# Minibinder variants against a bacterial PilZ domain-containing protein

The target was a bacterial PilZ domain-containing protein.

Target sequence: MNEALPDLIARFRIRKSLFRKELVEAFLYELDAYGCVIKTDKVFEPGDTIVMDVVMDMPFDQIRAEGVSGLVTERRKHCSNFFYSIDFVEPDTGNRSPLAEKLRRIREVLSKKQSLKSRRSSGPVSGFRQMA

Starting binder: GYYYGIKIISEAEGGRLDVEIYGVPPRELADVRGRLRARARRALSKRYKVAVRFKENYLKVRVFAKRPLSEREVREIVETAARELLEAVREVRQ

The two are predicted to dock like this:
Amino acid sequence: MNEALPDLIARFRIRKSLFRKELVEAFLYELDAYGCVIKTDKVFEPGDTIVMDVVMDMPFDQIRAEGVSGLVTERRKHCSNFFYSIDFVEPDTGNRSPLAEKLRRIREVLSKKQSLKSRRSSGPVSGFRQMA
Amino acid sequence: GYYYGIKIISEAEGGRLDVEIYGVPPRELADVRGRLRARARRALSKRYKVAVRFKENYLKVRVFAKRPLSEREVREIVETAARELLEAVREVRQ
């Protein structure tokens, strides 16, 4: 969990006072079918439920999974911030909901980005043999 | 049948219970996690908040209750998680 996932943020609101809420953006560090890890200076406790939008930026578009409910399962302090492990909490609508579909699309794009990175950095492929 | 080599450790603190599961082969971890999550939530979410995640080499079922868990409740949750785990493993391997 050394660096944020590319082009991915969580947006959520927190209560600042009785009548005001603050919109917060946090980078995602992990994402799979069941949950994510985010980093923020905002304080939550394990057992809290949050509602967030998971947004992936693309050159001319966004994939937006809005209203994702998550259960905060773990908090780990990191400098002036916290890493939060979050488990997605959804009704048993499964993989057919529009929200689950958008999260799946985000994971597919992410997988392609990570696959390309791995091929260029760790693969024995051609790159070095063509340096001459 | 009985799944040889799987170890279950539980730890309760107030209203939180962790059930840690070791010994599921790495190749099966993702599939077992998915099935266990669905099963554990179905069995437990009426009364508790339930999360199932995997770490490097183990699965964790984390349960949050509104009040401290009694010894009986801890025992019942662990037995439920163990039963659902065995079914999840069996489904992956069939």
């Amino acid at each position: 969990m050394n660096e944020a996932l590319p082009d991915l943020i969580a947006r959520f609101r927190i209560r600042k006072s009785l009548f005001r809420k603050e919109l917060v953006e946090a980078f995602l560090y992990e994402l799979d079918a069941y949950g994510c890890v985010i980093k923020t200076d905002k304080v939550f406790e394990p057992g809290d439920t949050i509602v967030m939008d998971v947004v992936m930026d693309m050159p001319f578009d966004q994939i937006r999974a809005e209203g994702v409910s998550g259960l905060v399962t773990e908090r780990r302090k990191h400098c002036s911030n916290f890493f939060y492990s979050i488990d997605f909490v959804e009704p048993d609508t499964g993989n057919r909901s529009p929200l689950a579909e958008k999260l799946r699309r985000i994971r597919e794009v992410l997988s392609k980005k990570q696959s390309l990175k791995s091929r260029r950095s760790s693969g024995p492929v051609s790159g070095f043999r063509q340096m001459a | 049948g009985y799944y040889y080599g799987i170890k279950i450790i539980s730890e309760a603190e107030g209203g939180r219970l962790d059930v840690e599961i070791y010994g599921v082969p790495p190749r099966e971890l993702a599939d077992v996690r998915g099935r266990l999550r669905a099963r554990a939530r179905r069995a437990l979410s009426k009364r508790y908040k339930v999360a199932v995640r995997f770490k490097e080499n183990y699965l964790k079922v984390r349960v949050f209750a509104k009040r401290p868990l009694s010894e009986r409740e801890v025992r019942e949750i662990v037995e439920t998680a163990a039963r659902e785990l065995l079914e999840a493993v069996r489904e992956v391997r069939q």

All structures and effects on binding described here came from calculation, not from experiment.

## Strand 5 and the surface around target Leu71

The starting binder served as the first template, the best design so far on which each variant was built. F64L replaced binder Phe64, which lay on strand 5 against target Pro46, Gly47, Leu71 and Thr73. The substitution was computed to be strongly unfavorable. No reliable bound arrangement emerged, suggesting that leucine, although hydrophobic, could not cover this patch as the broad, flat ring had.

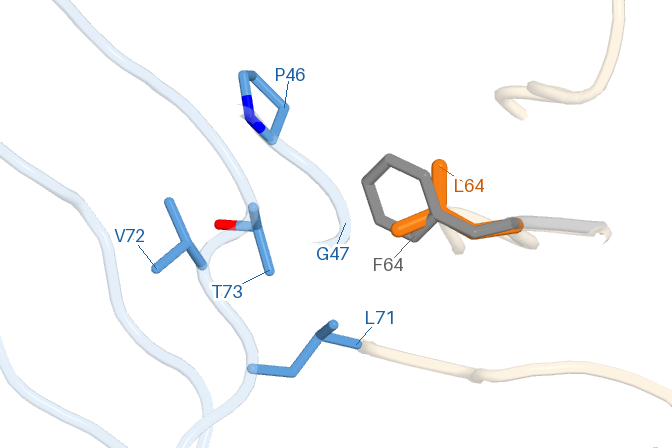
F64L overlaid on the template pose near target Pro46, Gly47, Leu71 and Thr73, with the old side chain gray, the new one orange and target residues blue. Dashes in these pictures mark polar contacts in a single prediction; the text counts only contacts that most of the models share.

F64Q put a polar amide in place of the same ring. The calculation heavily disfavored it, and the binder could not be placed with confidence. Glutamine probably gave up nonpolar packing while bringing in a group that needs hydrogen-bond partners when buried.

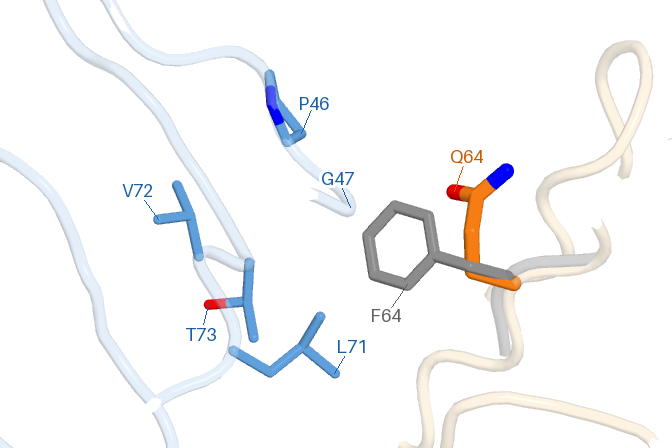
F64Q on the template pose, beside target Pro46, Gly47, Leu71 and Thr73.

## Helix 1 at target Tyr34

G34R added a long side chain at binder Gly34, which had only grazed target Tyr34. The substitution was computed to be about neutral and was not kept. Arg34 rested against the tyrosine, and binder Arg37 gained a salt bridge to target Glu90. These added contacts brought no clear benefit, perhaps because ordering a flexible side chain offset them.

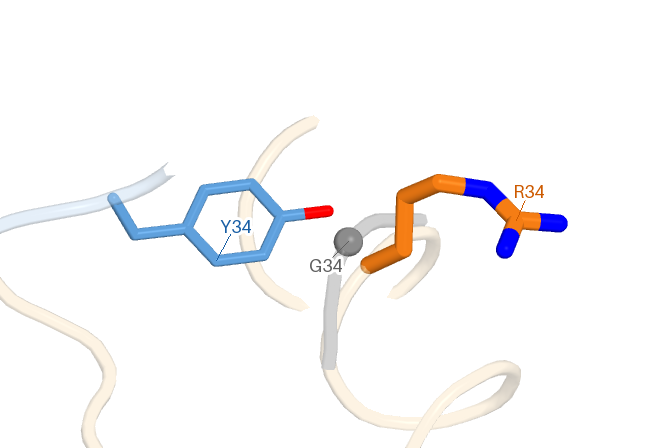
G34R next to target Tyr34.

## Strands 4 and 5

R53K changed binder Arg53 on strand 4, which had hydrogen-bonded to the backbone of target Ile86. Predicted affinity was essentially unchanged, and the template stayed as it was. Lys53 bonded to target Thr73 instead, apparently trading one polar contact for another of similar worth.

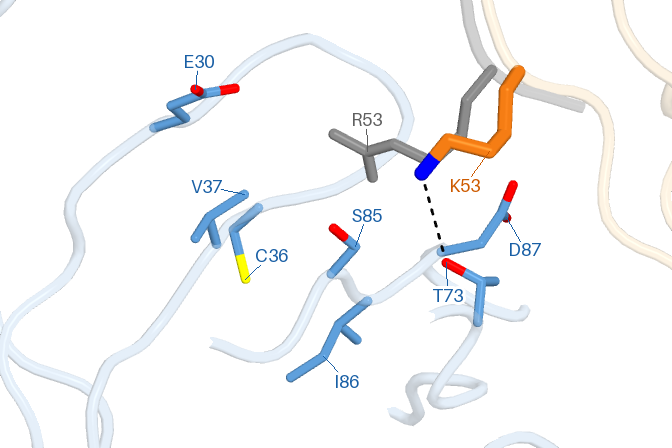
R53K among target Glu30, Thr73, Ser85, Ile86 and Asp87.

F64Y added a hydroxyl to the binder ring that contacted target Pro46, Gly47, Leu71 and Thr73. This was expected to reduce affinity sharply, and the variant had no dependable docked model. Aromatic character alone seemed insufficient: the hydroxyl may have lacked room or a polar partner.

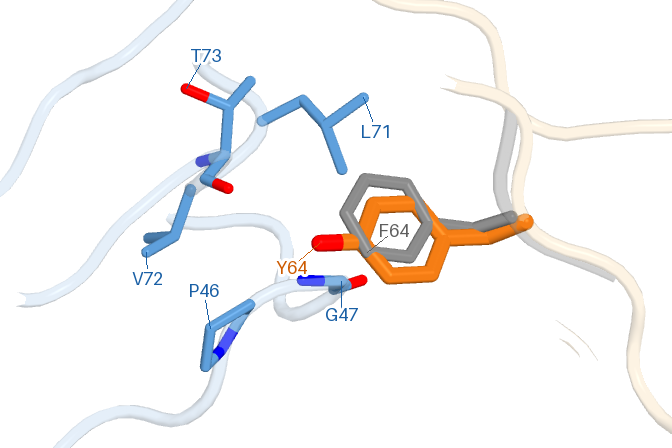
F64Y superimposed on the template pose, with target Pro46, Gly47, Leu71 and Thr73.

K49R altered binder Lys49 on strand 4, which had hydrogen-bonded to target Thr49 and the Gly47 backbone while lying against Leu71. The substitution was strongly disfavored by the calculation. The binding mode became uncertain even though the charge was retained, so the site may have suited lysine's compact ammonium tip better than a wide guanidinium group.

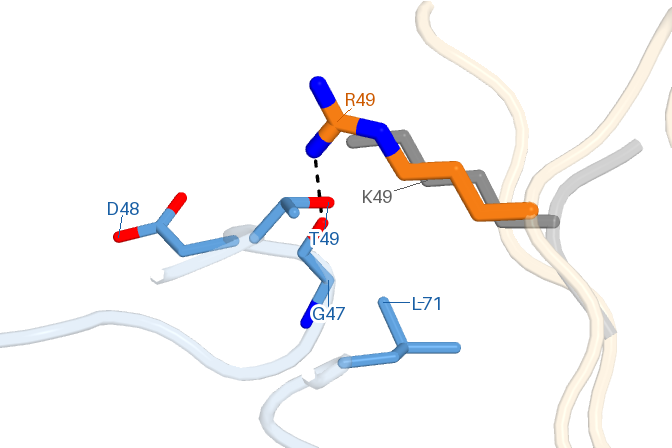
K49R near target Gly47, Asp48, Thr49 and Leu71.

K49Q offered a shorter, neutral side chain to the same target partners, Gly47, Thr49 and Leu71. It was computed to be highly unfavorable and gave no convincing complex. Glutamine can donate hydrogen bonds, but plausibly lacked the reach or charge to reproduce those of lysine.

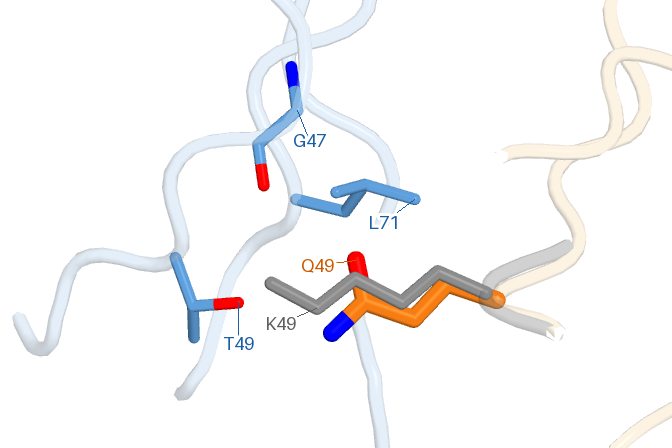
K49Q placed on the template pose, with target Gly47, Thr49 and Leu71.

F54L changed binder Phe54, a strand 4 residue with no consistent target contact. The substitution was expected to enhance affinity greatly, and this variant became the template. Leu54 made no lasting contact either, so the contacts did not explain the gain. An effect on the binder's own packing was one possibility.

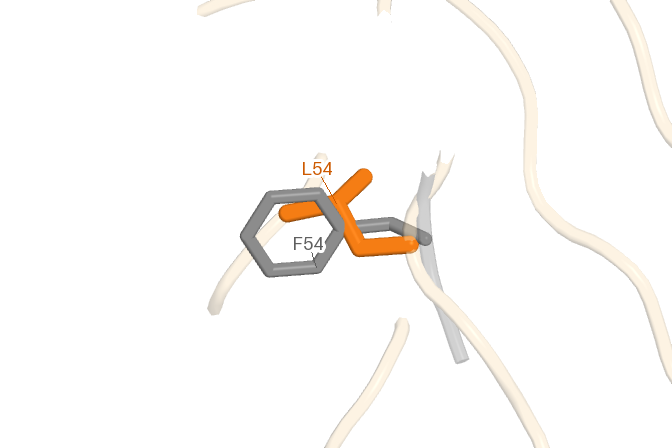
F54L, with no target residue near enough to be drawn.

On the template now carrying Leu54, F64V shortened the binder side chain that covered target Pro46, Gly47, Leu71 and Thr73. The calculation strongly disfavored it and settled on no trustworthy pose. Small, branched valine probably left much of the patch bare. Together with leucine, glutamine and tyrosine, it pointed to a close fit for phenylalanine.

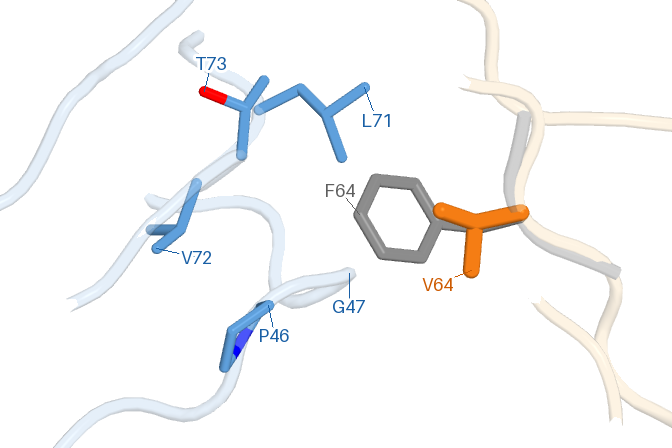
F64V overlaid on the template pose beside target Pro46, Gly47, Leu71 and Thr73.

## Around target Asp87

A51R enlarged binder Ala51 on strand 4, which had sat against target Asp87. A large loss of affinity was predicted, and the binder's position was no longer well defined. Although arginine could in principle pair with aspartate, there was probably too little space for it here.

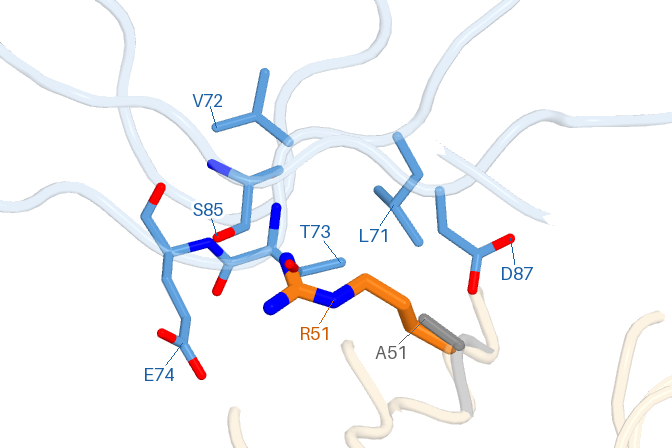
A51R on the template pose, among target Leu71, Thr73, Glu74, Ser85 and Asp87.

R37E reversed the charge of binder Arg37 on helix 1. That arginine had leaned on target Tyr34, formed a salt bridge with Asp87 and hydrogen-bonded to the Phe88 backbone. The substitution was computed to be very unfavorable. No credible pose remained, likely because glutamate would repel Asp87 and could not donate the backbone hydrogen bond.

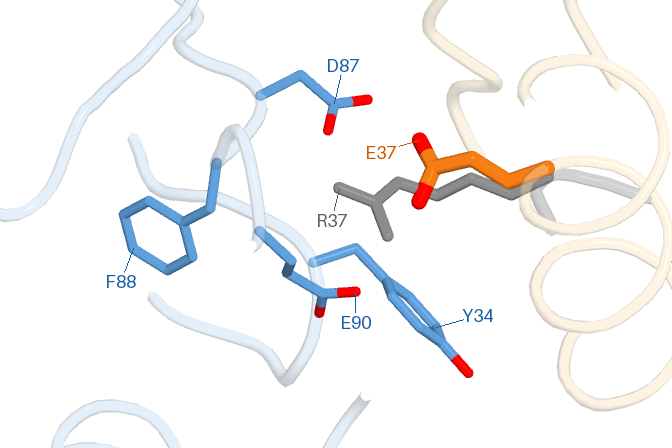
R37E superimposed on the template pose near target Tyr34, Asp87, Phe88 and Glu90.

A51I placed a branched hydrocarbon where the methyl of binder Ala51 had met target Asp87. It was heavily disfavored by the calculation, with no reliable docking. Since charged and nonpolar replacements fared alike, excess bulk was the simplest explanation.

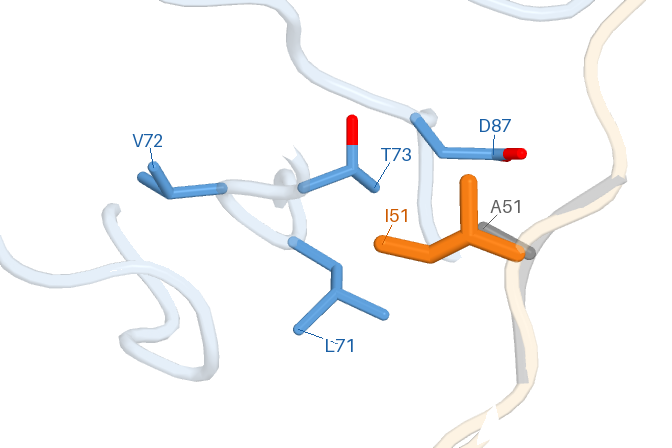
A51I placed on the template pose, with target Leu71, Val72, Thr73 and Asp87.

## The strands at target Thr73 and Glu74, and helix 1

R53L removed the charge of binder Arg53, which in this template only brushed target Glu30, Cys36, Val37, Thr73, Ser85 and Ile86. The substitution was computed to be favorable and joined F54L in the template. Leu53 packed against target Thr73 and Glu74, while binder Arg62 and Phe64 lost their packing on Thr73. A compact nonpolar group may have fitted the carbon-rich parts of these polar residues better than arginine or lysine had.

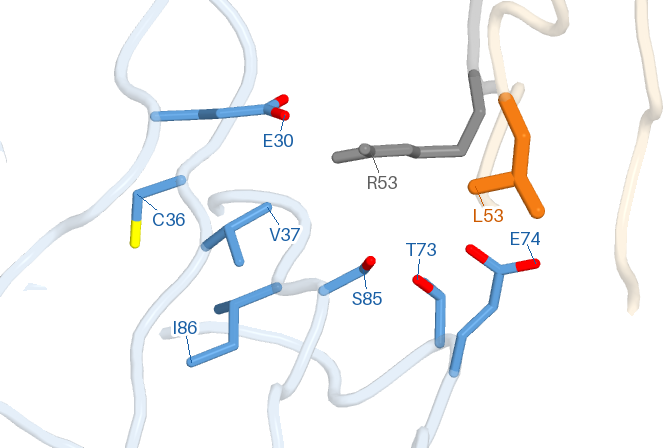
R53L among target Glu30, Thr73, Glu74, Ser85 and Ile86.

R37K kept the positive charge at binder Arg37, the partner of target Tyr34, Asp87 and Phe88. It was expected to reduce affinity greatly. Lys37 preserved the salt bridge and backbone hydrogen bond but no longer lay against Tyr34. Elsewhere, binder Arg33 gained a salt bridge to Asp87, and binder Leu53 lost its packing on target Glu74. Charge alone appeared inadequate, and arginine's contact with the tyrosine ring may have mattered.

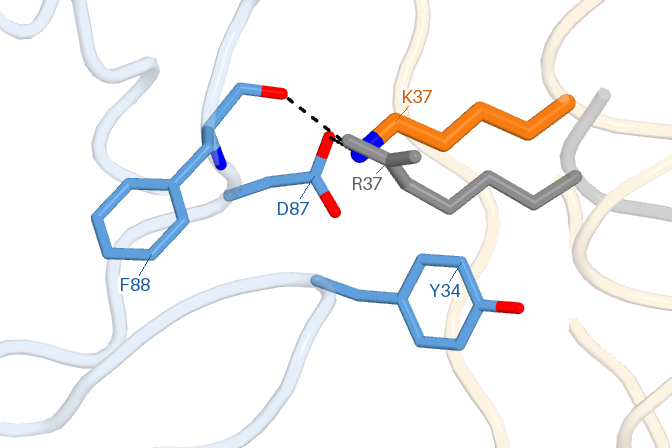
R37K beside target Tyr34, Asp87 and Phe88.

R62F replaced binder Arg62 on strand 5, which had hydrogen-bonded to the backbone of target Thr73. The calculation favored this variant, and it became the template. Phe62 lay across target Thr73 and Glu74, binder Lys60 gained a salt bridge to Glu74, and binder Leu53 ceased to pack against Thr73. The ring's packing and the new ion pair probably outweighed the lost contacts.

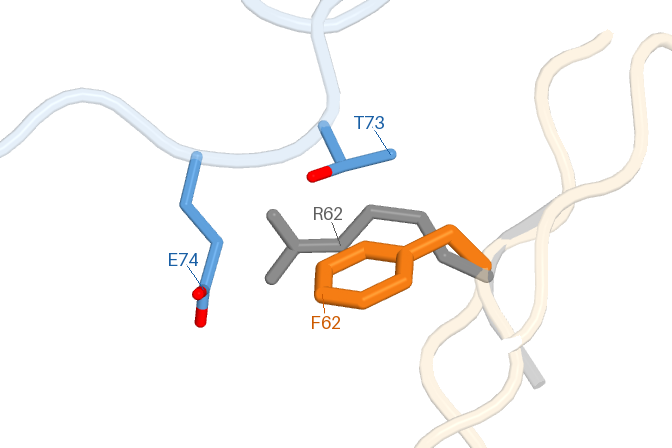
R62F with target Thr73 and Glu74, the previous binder overlaid on the variant's pose.

R37L put a purely nonpolar side chain where binder Arg37 had engaged target Tyr34, Asp87 and Phe88. It was computed to be strongly unfavorable. The binder adopted a different pose, in which Leu37 had no persistent target contact. With the glutamate and lysine variants, this suggested that arginine's combination of charge, hydrogen bonding and shape anchored helix 1.

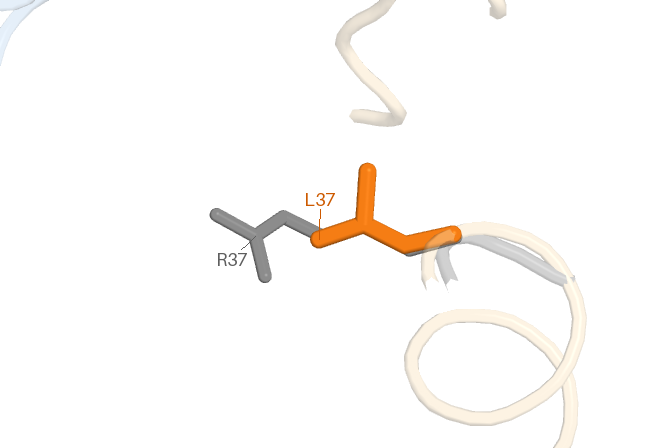
R37L with the previous binder overlaid on the variant's pose and no target residue near enough to be drawn.

## Strand 4 at target Gly47 and Thr49

K49F introduced a ring at binder Lys49, which had touched target Leu71 and hydrogen-bonded to Gly47 and Thr49. A steep drop in affinity was expected, and the modelled complex was unreliable. Phenylalanine might have packed against Leu71, but its side chain could supply neither hydrogen bond, a likely reason for the loss.

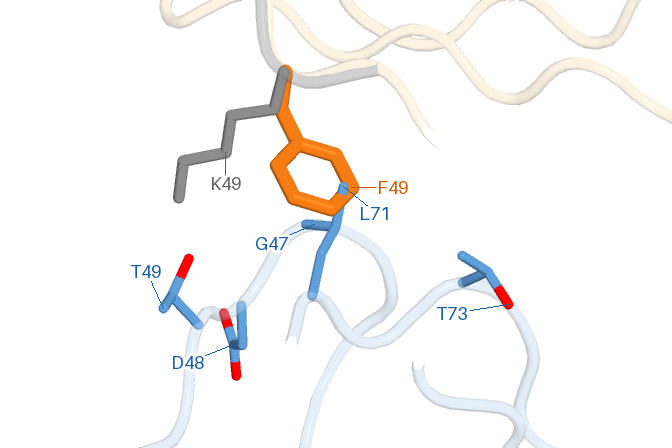
K49F on the template pose near target Gly47, Asp48, Thr49 and Leu71.

## The whole interface

The best design carried F54L, R53L and R62F. It had a confidently predicted interface and was computed to be far more favorable than the starting binder.

Final sequence: GYYYGIKIISEAEGGRLDVEIYGVPPRELADVRGRLRARARRALSKRYKVAVLLKENYLKVFVFAKRPLSEREVREIVETAARELLEAVREVRQ

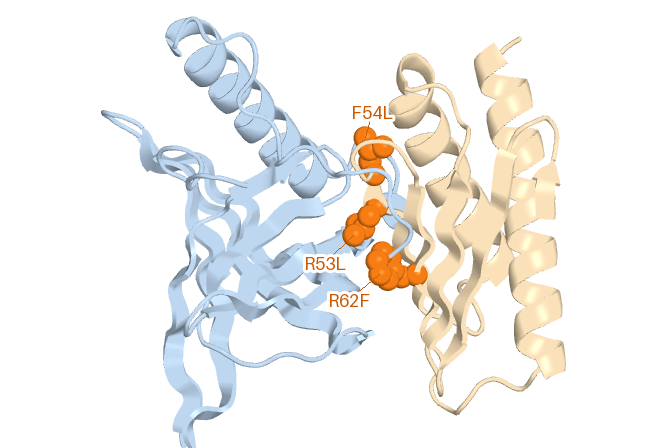
The final complex, with the target pale blue, the binder pale orange and the side chains from F54L, R53L and R62F as orange spheres.

The predictions favored keeping three binder anchors: Arg37 against target Tyr34, Asp87 and Phe88; Lys49 at target Gly47, Thr49 and Leu71; and Phe64 over target Pro46, Gly47, Leu71 and Thr73. Even their closest chemical relatives were strongly disfavored. Binder Arg33, Arg41 and Lys55 added salt bridges to target Asp32, Asp87 and Glu74, respectively, though Lys55 also sat near the like-charged target Arg76. None of these three was varied, so their importance remained untested.

Near target Thr73 and Glu74, the calculations preferred nonpolar side chains to arginine at binder positions 53 and 62, with Phe62 making the direct contact in the final model and Lys60 pairing with Glu74. They also preferred leucine to phenylalanine at binder position 54, outside the contact surface. The changes they argued against were added bulk at binder Ala51, loss of positive charge at positions 37 and 49, and reshaping any of the three anchors.